Student: The target is a winged helix-turn-helix domain-containing protein from the TACK group: MPRFPSWYIIYQILKGENRVMTEQEIYEKARAIDPMISISDVEKALMKLELNGKIRVYEGSKKGILNVELAEGTSFLTPDEE

The starting nanobody is: EVQLVESGGGVVQPGGSLRLSCVASRITRNLNIVAWYRQTPGNQRDWLATILIDGGAEYADSVKGRFTVSRDNAKNTVYLQMNSLRPEDTALYYCRDDLNPYWGQGTLVTVSS

Modelled complex:
């Protein structure tokens, strides 16, 4: 199996799908690439990516369900003209 | 479902080169994270190389330095350039998009003196 870090795999998934994804969807896609990835690995990877400004993580209309999308090259919430 | 189609296999002598191609069966889907595998009869598929969307690549030690994976996003195609081929490289070769993980029929490579 390739020796990519979990956060890098997850970042590539987000780039390939290029849409808002839930944590569960990301987990399912990540396991298709590296079956050893756990949900904890995904949570840590999302934290790392968010802290480094690569993604945005936010709660949607359903409480407790996190939505994830790319920050780079995507629209940010406000400014108004965007 | 979108399967990938492998091509470019054939018969070559040791030390020769081949370039394999990997295309989507439908032109409406982009290739994402693509990996190459090979399989000999009675064995599991062996991973060879992976190319990421940004072009980053990793290789199995057995092929590093001899095989190069590349992508041409304009043609929606991934290539495997195989150089310095050895008889032990004889196998059925597959590509797979790991975000859409279906197996194709593969392309046969035979390296014989």
């Amino acid at each position: 199996m390739p020796r990519f870090p979990s956060w890098y795999i997850i970042y590539q998934i987000l780039k390939g799908e290029n849409r808002v994804m839930t944590e569960q969807e990301i987990y399912e896609k990540a396991r298709a690439i590296d079956p050893m990835i756990s949900i904890s690995d995904v949570e840590k990877a999302l934290m790392k990516l968010e802290l480094n400004g690569k993604i945005r993580v936010y709660e949607g209309s359903k409480k407790g369900i996190l939505n994830v999308e790319l920050a780079e090259g995507t629209s940010f919430l406000t400014p108004d003209e965007e | 479902e979108v399967q990938l189609v492998e091509s470019g296999g054939g018969v070559v002598q040791p030390g020769g080169s081949l370039r394999l191609s990997c295309v989507a069966s439908r032109i409406t889907r982009n290739l994402n994270i693509v990996a190459w595998y090979r399989q000999t009869p009675g064995n599991q598929r062996d991973w060879l190389a992976t190319i990421l969307i940004d072009g980053g690549a990793e290789y199995a030690d057995s092929v590093k330095g001899r095989f190069t994976v590349s992508r041409d996003n304009a043609k929606n195609t991934v290539y495997l350039q195989m150089n310095s081929l050895r008889p032990e490289d004889t196998a059925l070769y597959y590509c797979r998009d790991d975000l859409n993980p279906y197996w194709g029929q593969g392309t046969l490579v035979t390296v014989s003196s």

Tutor: All structures and effects on binding here are computed predictions, not measurements.

Student: Numbering sequentially along each chain, what happens with I to L at position 53, G to V at position 56 and P to A at position 101 in the binder?

Tutor: Together they are predicted to boost binding and become the baseline. In CDR2, L53 keeps the backbone hydrogen bond to target Q12 and the contact with K15, while V56 reaches target Y8, which glycine did not. Position 101 in CDR3 has no lasting contact either way. The added packing may help, but no substitution can be credited alone.

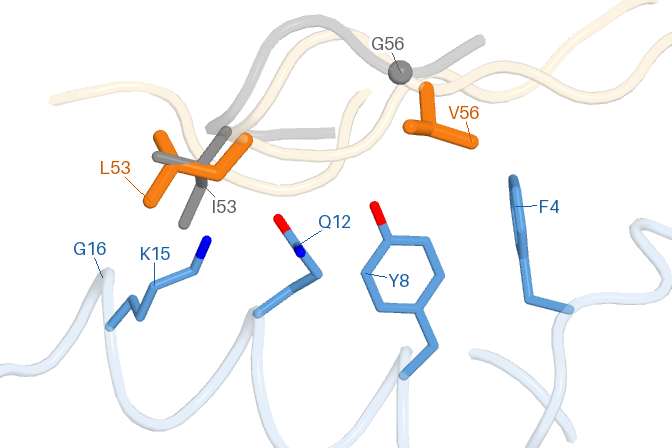
I to L at position 53 and G to V at position 56 near target Y8, Q12 and K15, with old side chains gray, new ones orange and target residues blue. These views use one predicted model apiece and draw its polar contacts as dashes; some don't hold up in repeat predictions, and the text doesn't count them.

Student: What about L to F at position 52?

Tutor: A large predicted loss. This CDR2 leucine rests against target F4, Y8 and Q12, and with phenylalanine there is no reliable binding pose. The ring may be too bulky.

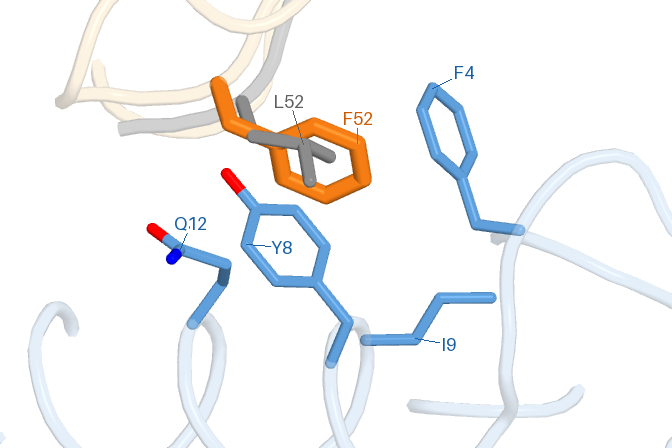
L to F at position 52, beside target F4, Y8 and Q12.

Student: And E to L at position 58?

Tutor: It is predicted to diminish binding sharply. The CDR2 glutamate lies against target P2 and F4. Although both are nonpolar, the leucine variant cannot be placed confidently, so hydrophobicity alone seems insufficient.

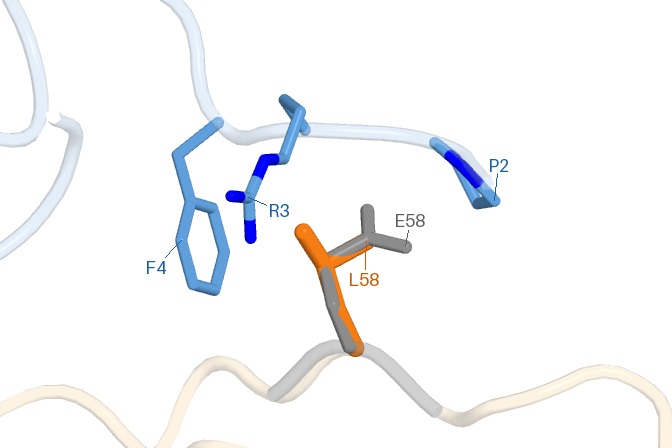
E to L at position 58, beside target P2 and F4.

Student: How does L to I at position 99 fare?

Tutor: It is predicted to be harmless, with no real gain, so the baseline stays. Isoleucine keeps this CDR3 position's contacts with target I13, K29 and I33, adding E17 and a backbone hydrogen bond to K29. Extra contacts need not mean improvement.

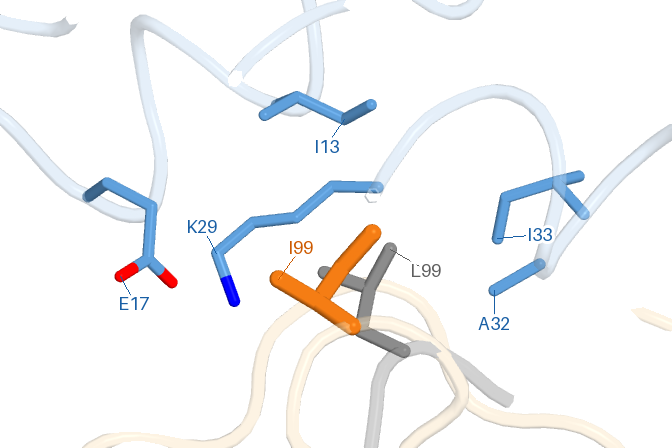
L to I at position 99, among target I13, E17, K29 and I33.

Student: What does E to M at position 58 do?

Tutor: It is predicted to be very harmful. Glutamate's contacts with target P2 and F4 give way to an uncertain pose, suggesting that a flexible nonpolar chain suits this spot no better than leucine.

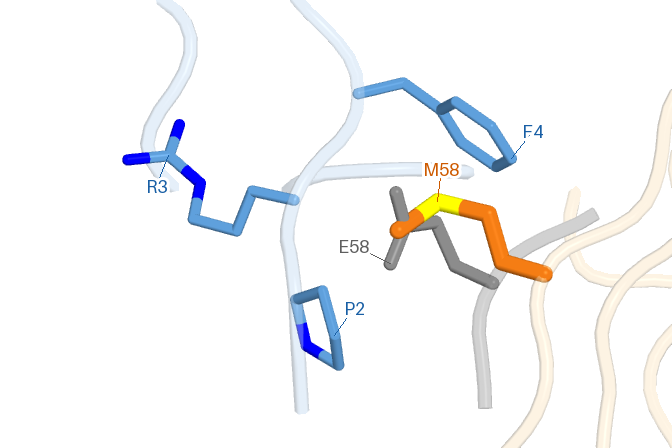
E to M at position 58, near target P2 and F4.

Student: And E to Y at position 58?

Tutor: A predicted gain, and the new baseline. Tyrosine touches target M1 as well as P2 and F4, plausibly because a flat ring fits well against proline and phenylalanine. Elsewhere, binder W47 leaves target M1 and P2, and binder N32 trades its hydrogen bond to the target's Q12 backbone for one to E17.

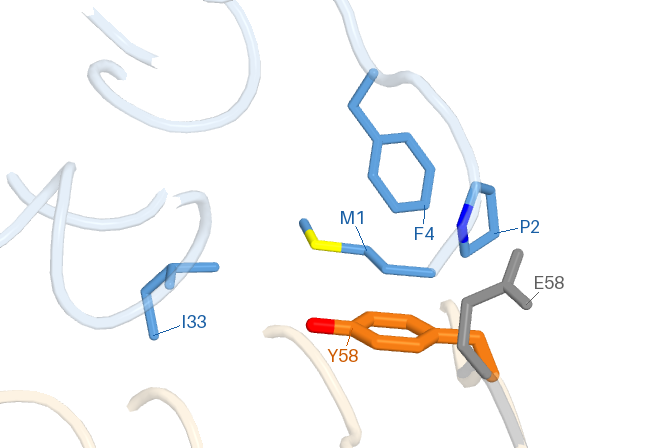
E to Y at position 58 near target M1, P2 and F4, with the old binder overlaid on the new pose.

Student: What comes of L to N at position 53?

Tutor: A steep predicted loss, with no dependable pose. Leucine bonds through its backbone to target Q12 and leans on K15. Asparagine has the same backbone but may pack poorly against lysine's hydrocarbon stem.

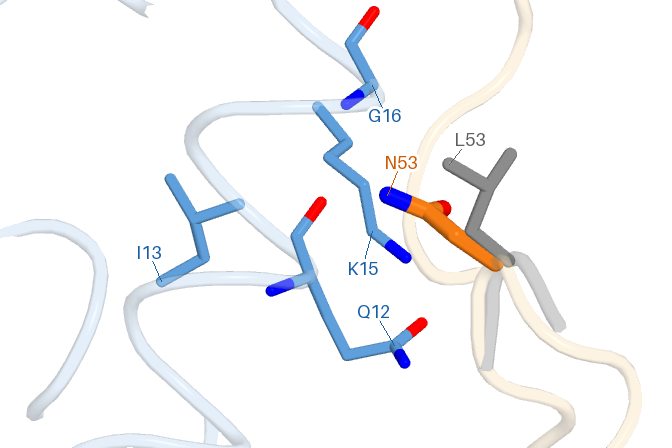
L to N at position 53 near target Q12 and K15, overlaid on the earlier pose.

Student: Suppose we combine L to Y at position 52, D to I at position 98 and N to D at position 100?

Tutor: That is predicted to diminish binding greatly, leaving no trustworthy pose. In the baseline, L52 meets target F4, Y8 and Q12, while in CDR3, D98 grazes target A32 and I33 and N100 hydrogen-bonds to target K29. Another ring at 52 is suspect, but the effects cannot be separated.

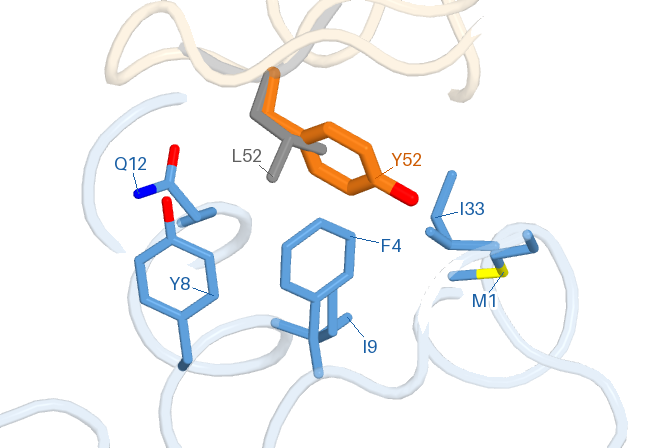
L to Y at position 52 near target F4, Y8 and Q12, overlaid on the earlier pose.

Student: What about L to V at position 99?

Tutor: It is predicted to boost binding strongly and is carried forward. Valine retains leucine's contacts with target I13, E17 and K29, including the backbone bond to K29, but drops target I33. Binder L52 now reaches target I9, while binder D97 comes near the like-charged target E17. The shorter side chain may seat the loop better, though the contacts hardly explain so large a gain.

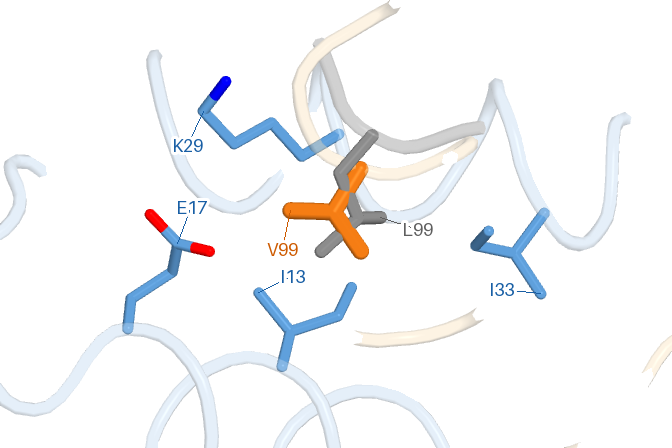
L to V at position 99, among target I13, E17, K29 and I33.

Student: And L to Y at position 53, D to N at position 98 and N to S at position 100?

Tutor: A large predicted loss, without a credible pose. The variant alters L53's surface against target K15 and G16, D98's light touch on target A32 and I33, and the N100 amide, now bonded to target E17. Any of these could matter.

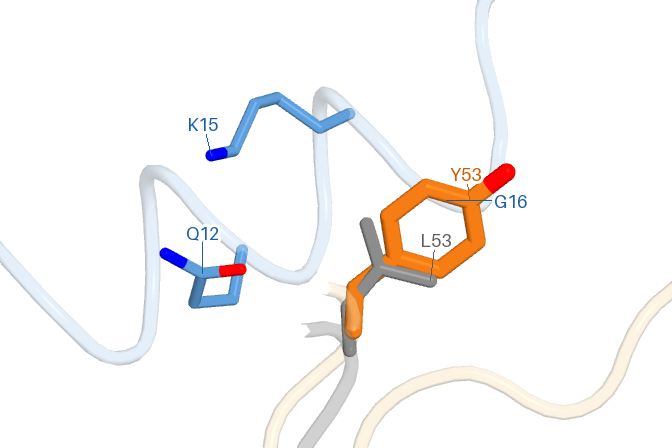
L to Y at position 53, beside target Q12, K15 and G16.

Student: How does N to L at position 32 turn out?

Tutor: It is predicted to be very harmful, and the pose becomes uncertain. This CDR1 asparagine sits against target G16 and hydrogen-bonds to E17 and the I13 backbone. Leucine's side chain cannot form such bonds, a likely cause.

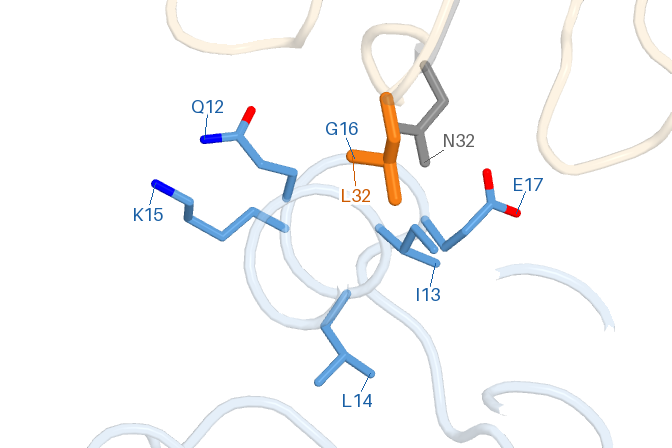
N to L at position 32 near target I13, G16 and E17, overlaid on the earlier pose.

Student: What about Y to G at position 58?

Tutor: It is predicted to diminish binding. Tyrosine covers target M1, P2 and F4, whereas glycine only brushes the latter two. A new salt bridge from binder R29 to target E17 apparently does not compensate.

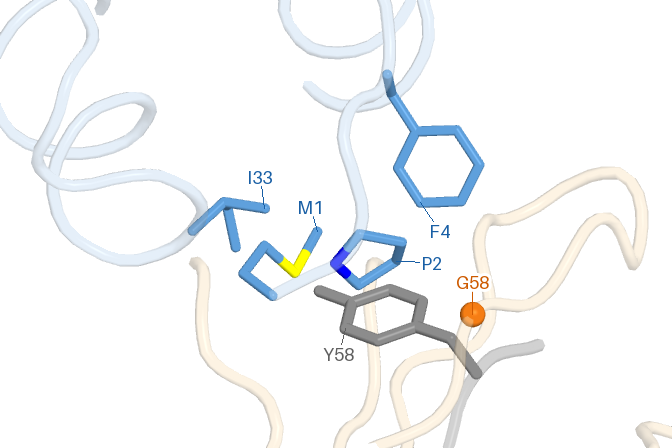
Y to G at position 58, beside target M1, P2 and F4.

Student: And L to F at position 52, V to I at position 99 and N to Q at position 100?

Tutor: A heavy predicted loss. F52 adds target Q12 and I33 to leucine's contacts, and I99 also reaches target I33, but Q100 loses the hydrogen bond to target E17. Binder R29 also approaches the similarly positive target R19. Crowding, repulsion or the missing bond could each contribute.

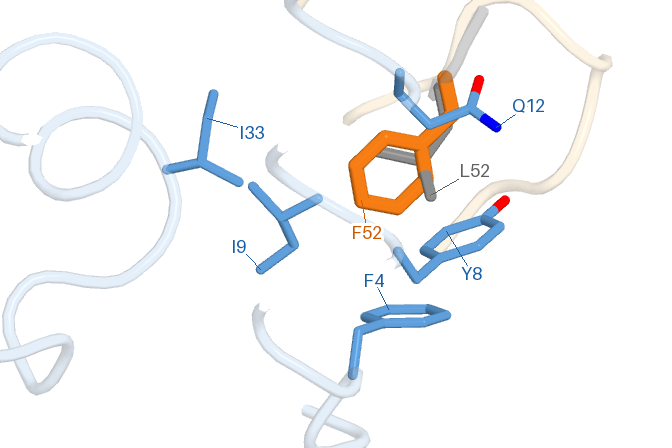
L to F at position 52, among target F4, Y8, I9, Q12 and I33.

Student: What does Y to M at position 58 give?

Tutor: A large predicted loss. Methionine keeps target M1 and F4 but loses P2, consistent with a ring fitting better. The contacts do not explain why glycine's loss is milder.

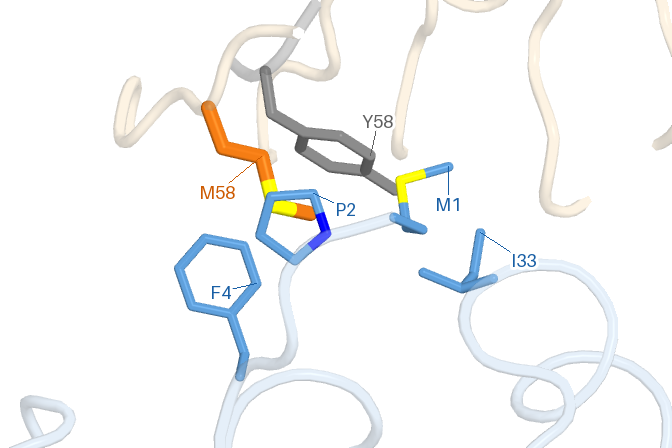
Y to M at position 58, beside target M1, P2 and F4.

Student: How about L to H at position 53, Y to L at position 58 and D to I at position 98?

Tutor: They are predicted to diminish binding severely. H53 and L58 keep their predecessors' target partners, and I98 presses more fully on target A32 and I33, although binder L52 loses target I9. These contacts explain little. Leucine at 58 fares badly alone in an earlier baseline, but need not be the sole cause.

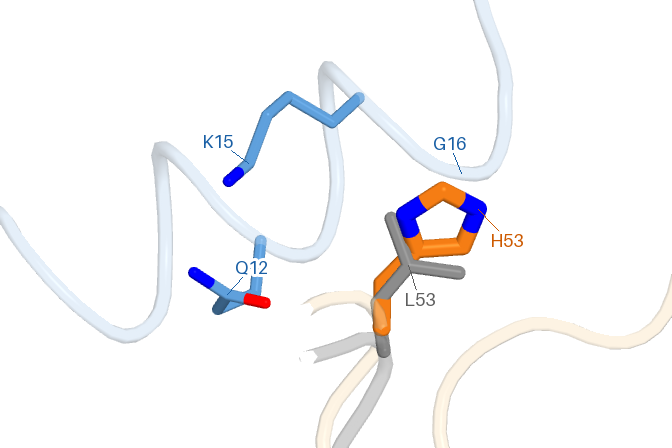
L to H at position 53, beside target Q12, K15 and G16.

Student: And L to K at position 52?

Tutor: It is predicted to be highly harmful, with no convincing pose. Leucine nestles among target F4, Y8 and I9, a hydrophobic patch where burying a charge is probably costly.

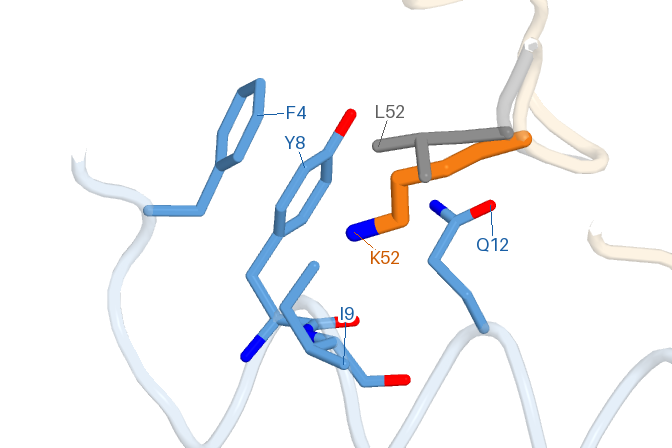
L to K at position 52 near target F4, Y8 and I9, overlaid on the earlier pose.

Student: What happens with N to K at position 32?

Tutor: A major predicted loss, and placement is unreliable. Lysine could in principle pair with target E17, but may be too long to reproduce asparagine's fit against G16 and the I13 backbone.

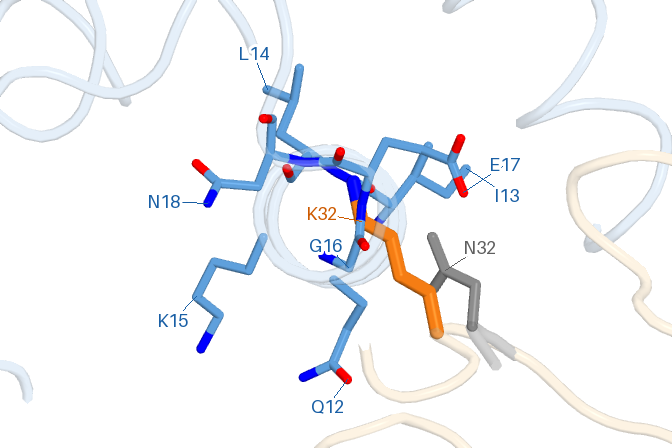
N to K at position 32 near target I13, G16 and E17, overlaid on the earlier pose.

Student: And N to R at position 32?

Tutor: This too is predicted to diminish binding greatly, leaving the pose unresolved. With leucine and lysine also faring badly, asparagine's compact hydrogen bonding to target I13 and E17 seems more valuable than hydrophobicity or opposite charge.

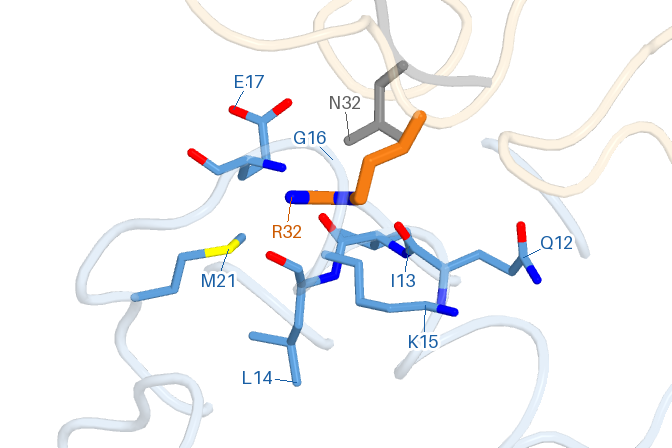
N to R at position 32 near target I13, G16 and E17, overlaid on the earlier pose.

Student: Which design is best overall?

Tutor: The baseline carrying L53, V56, Y58, V99 and A101, a large predicted gain over the start: EVQLVESGGGVVQPGGSLRLSCVASRITRNLNIVAWYRQTPGNQRDWLATILLDGVAYYADSVKGRFTVSRDNAKNTVYLQMNSLRPEDTALYYCRDDVNAYWGQGTLVTVSS

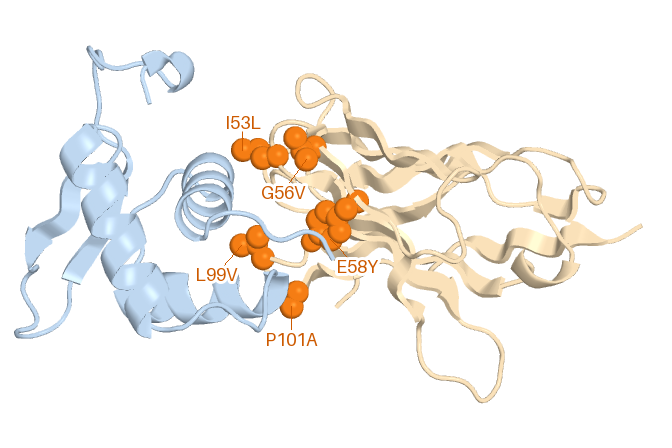
The final complex, with the target pale blue, the binder pale orange and side chains that differ from the start as orange spheres.

Student: What does this target want from a binder?

Tutor: The predictions favor tyrosine at 58 against target M1, P2 and F4, leucine at 52 against target F4, Y8 and I9, and compact valine at 99 against target I13, E17 and K29. They also favor asparagine at 32 for hydrogen bonding and leucine at 53 beside target K15 and G16.

In support, V56 touches target F4, D54 bonds to target Y8 and Q12, and N100 bonds to target E17, though none is varied alone. The predictions argue against a ring or positive charge at 52, leucine or long basic side chains at 32, asparagine at 53, and leucine, methionine or glycine at 58.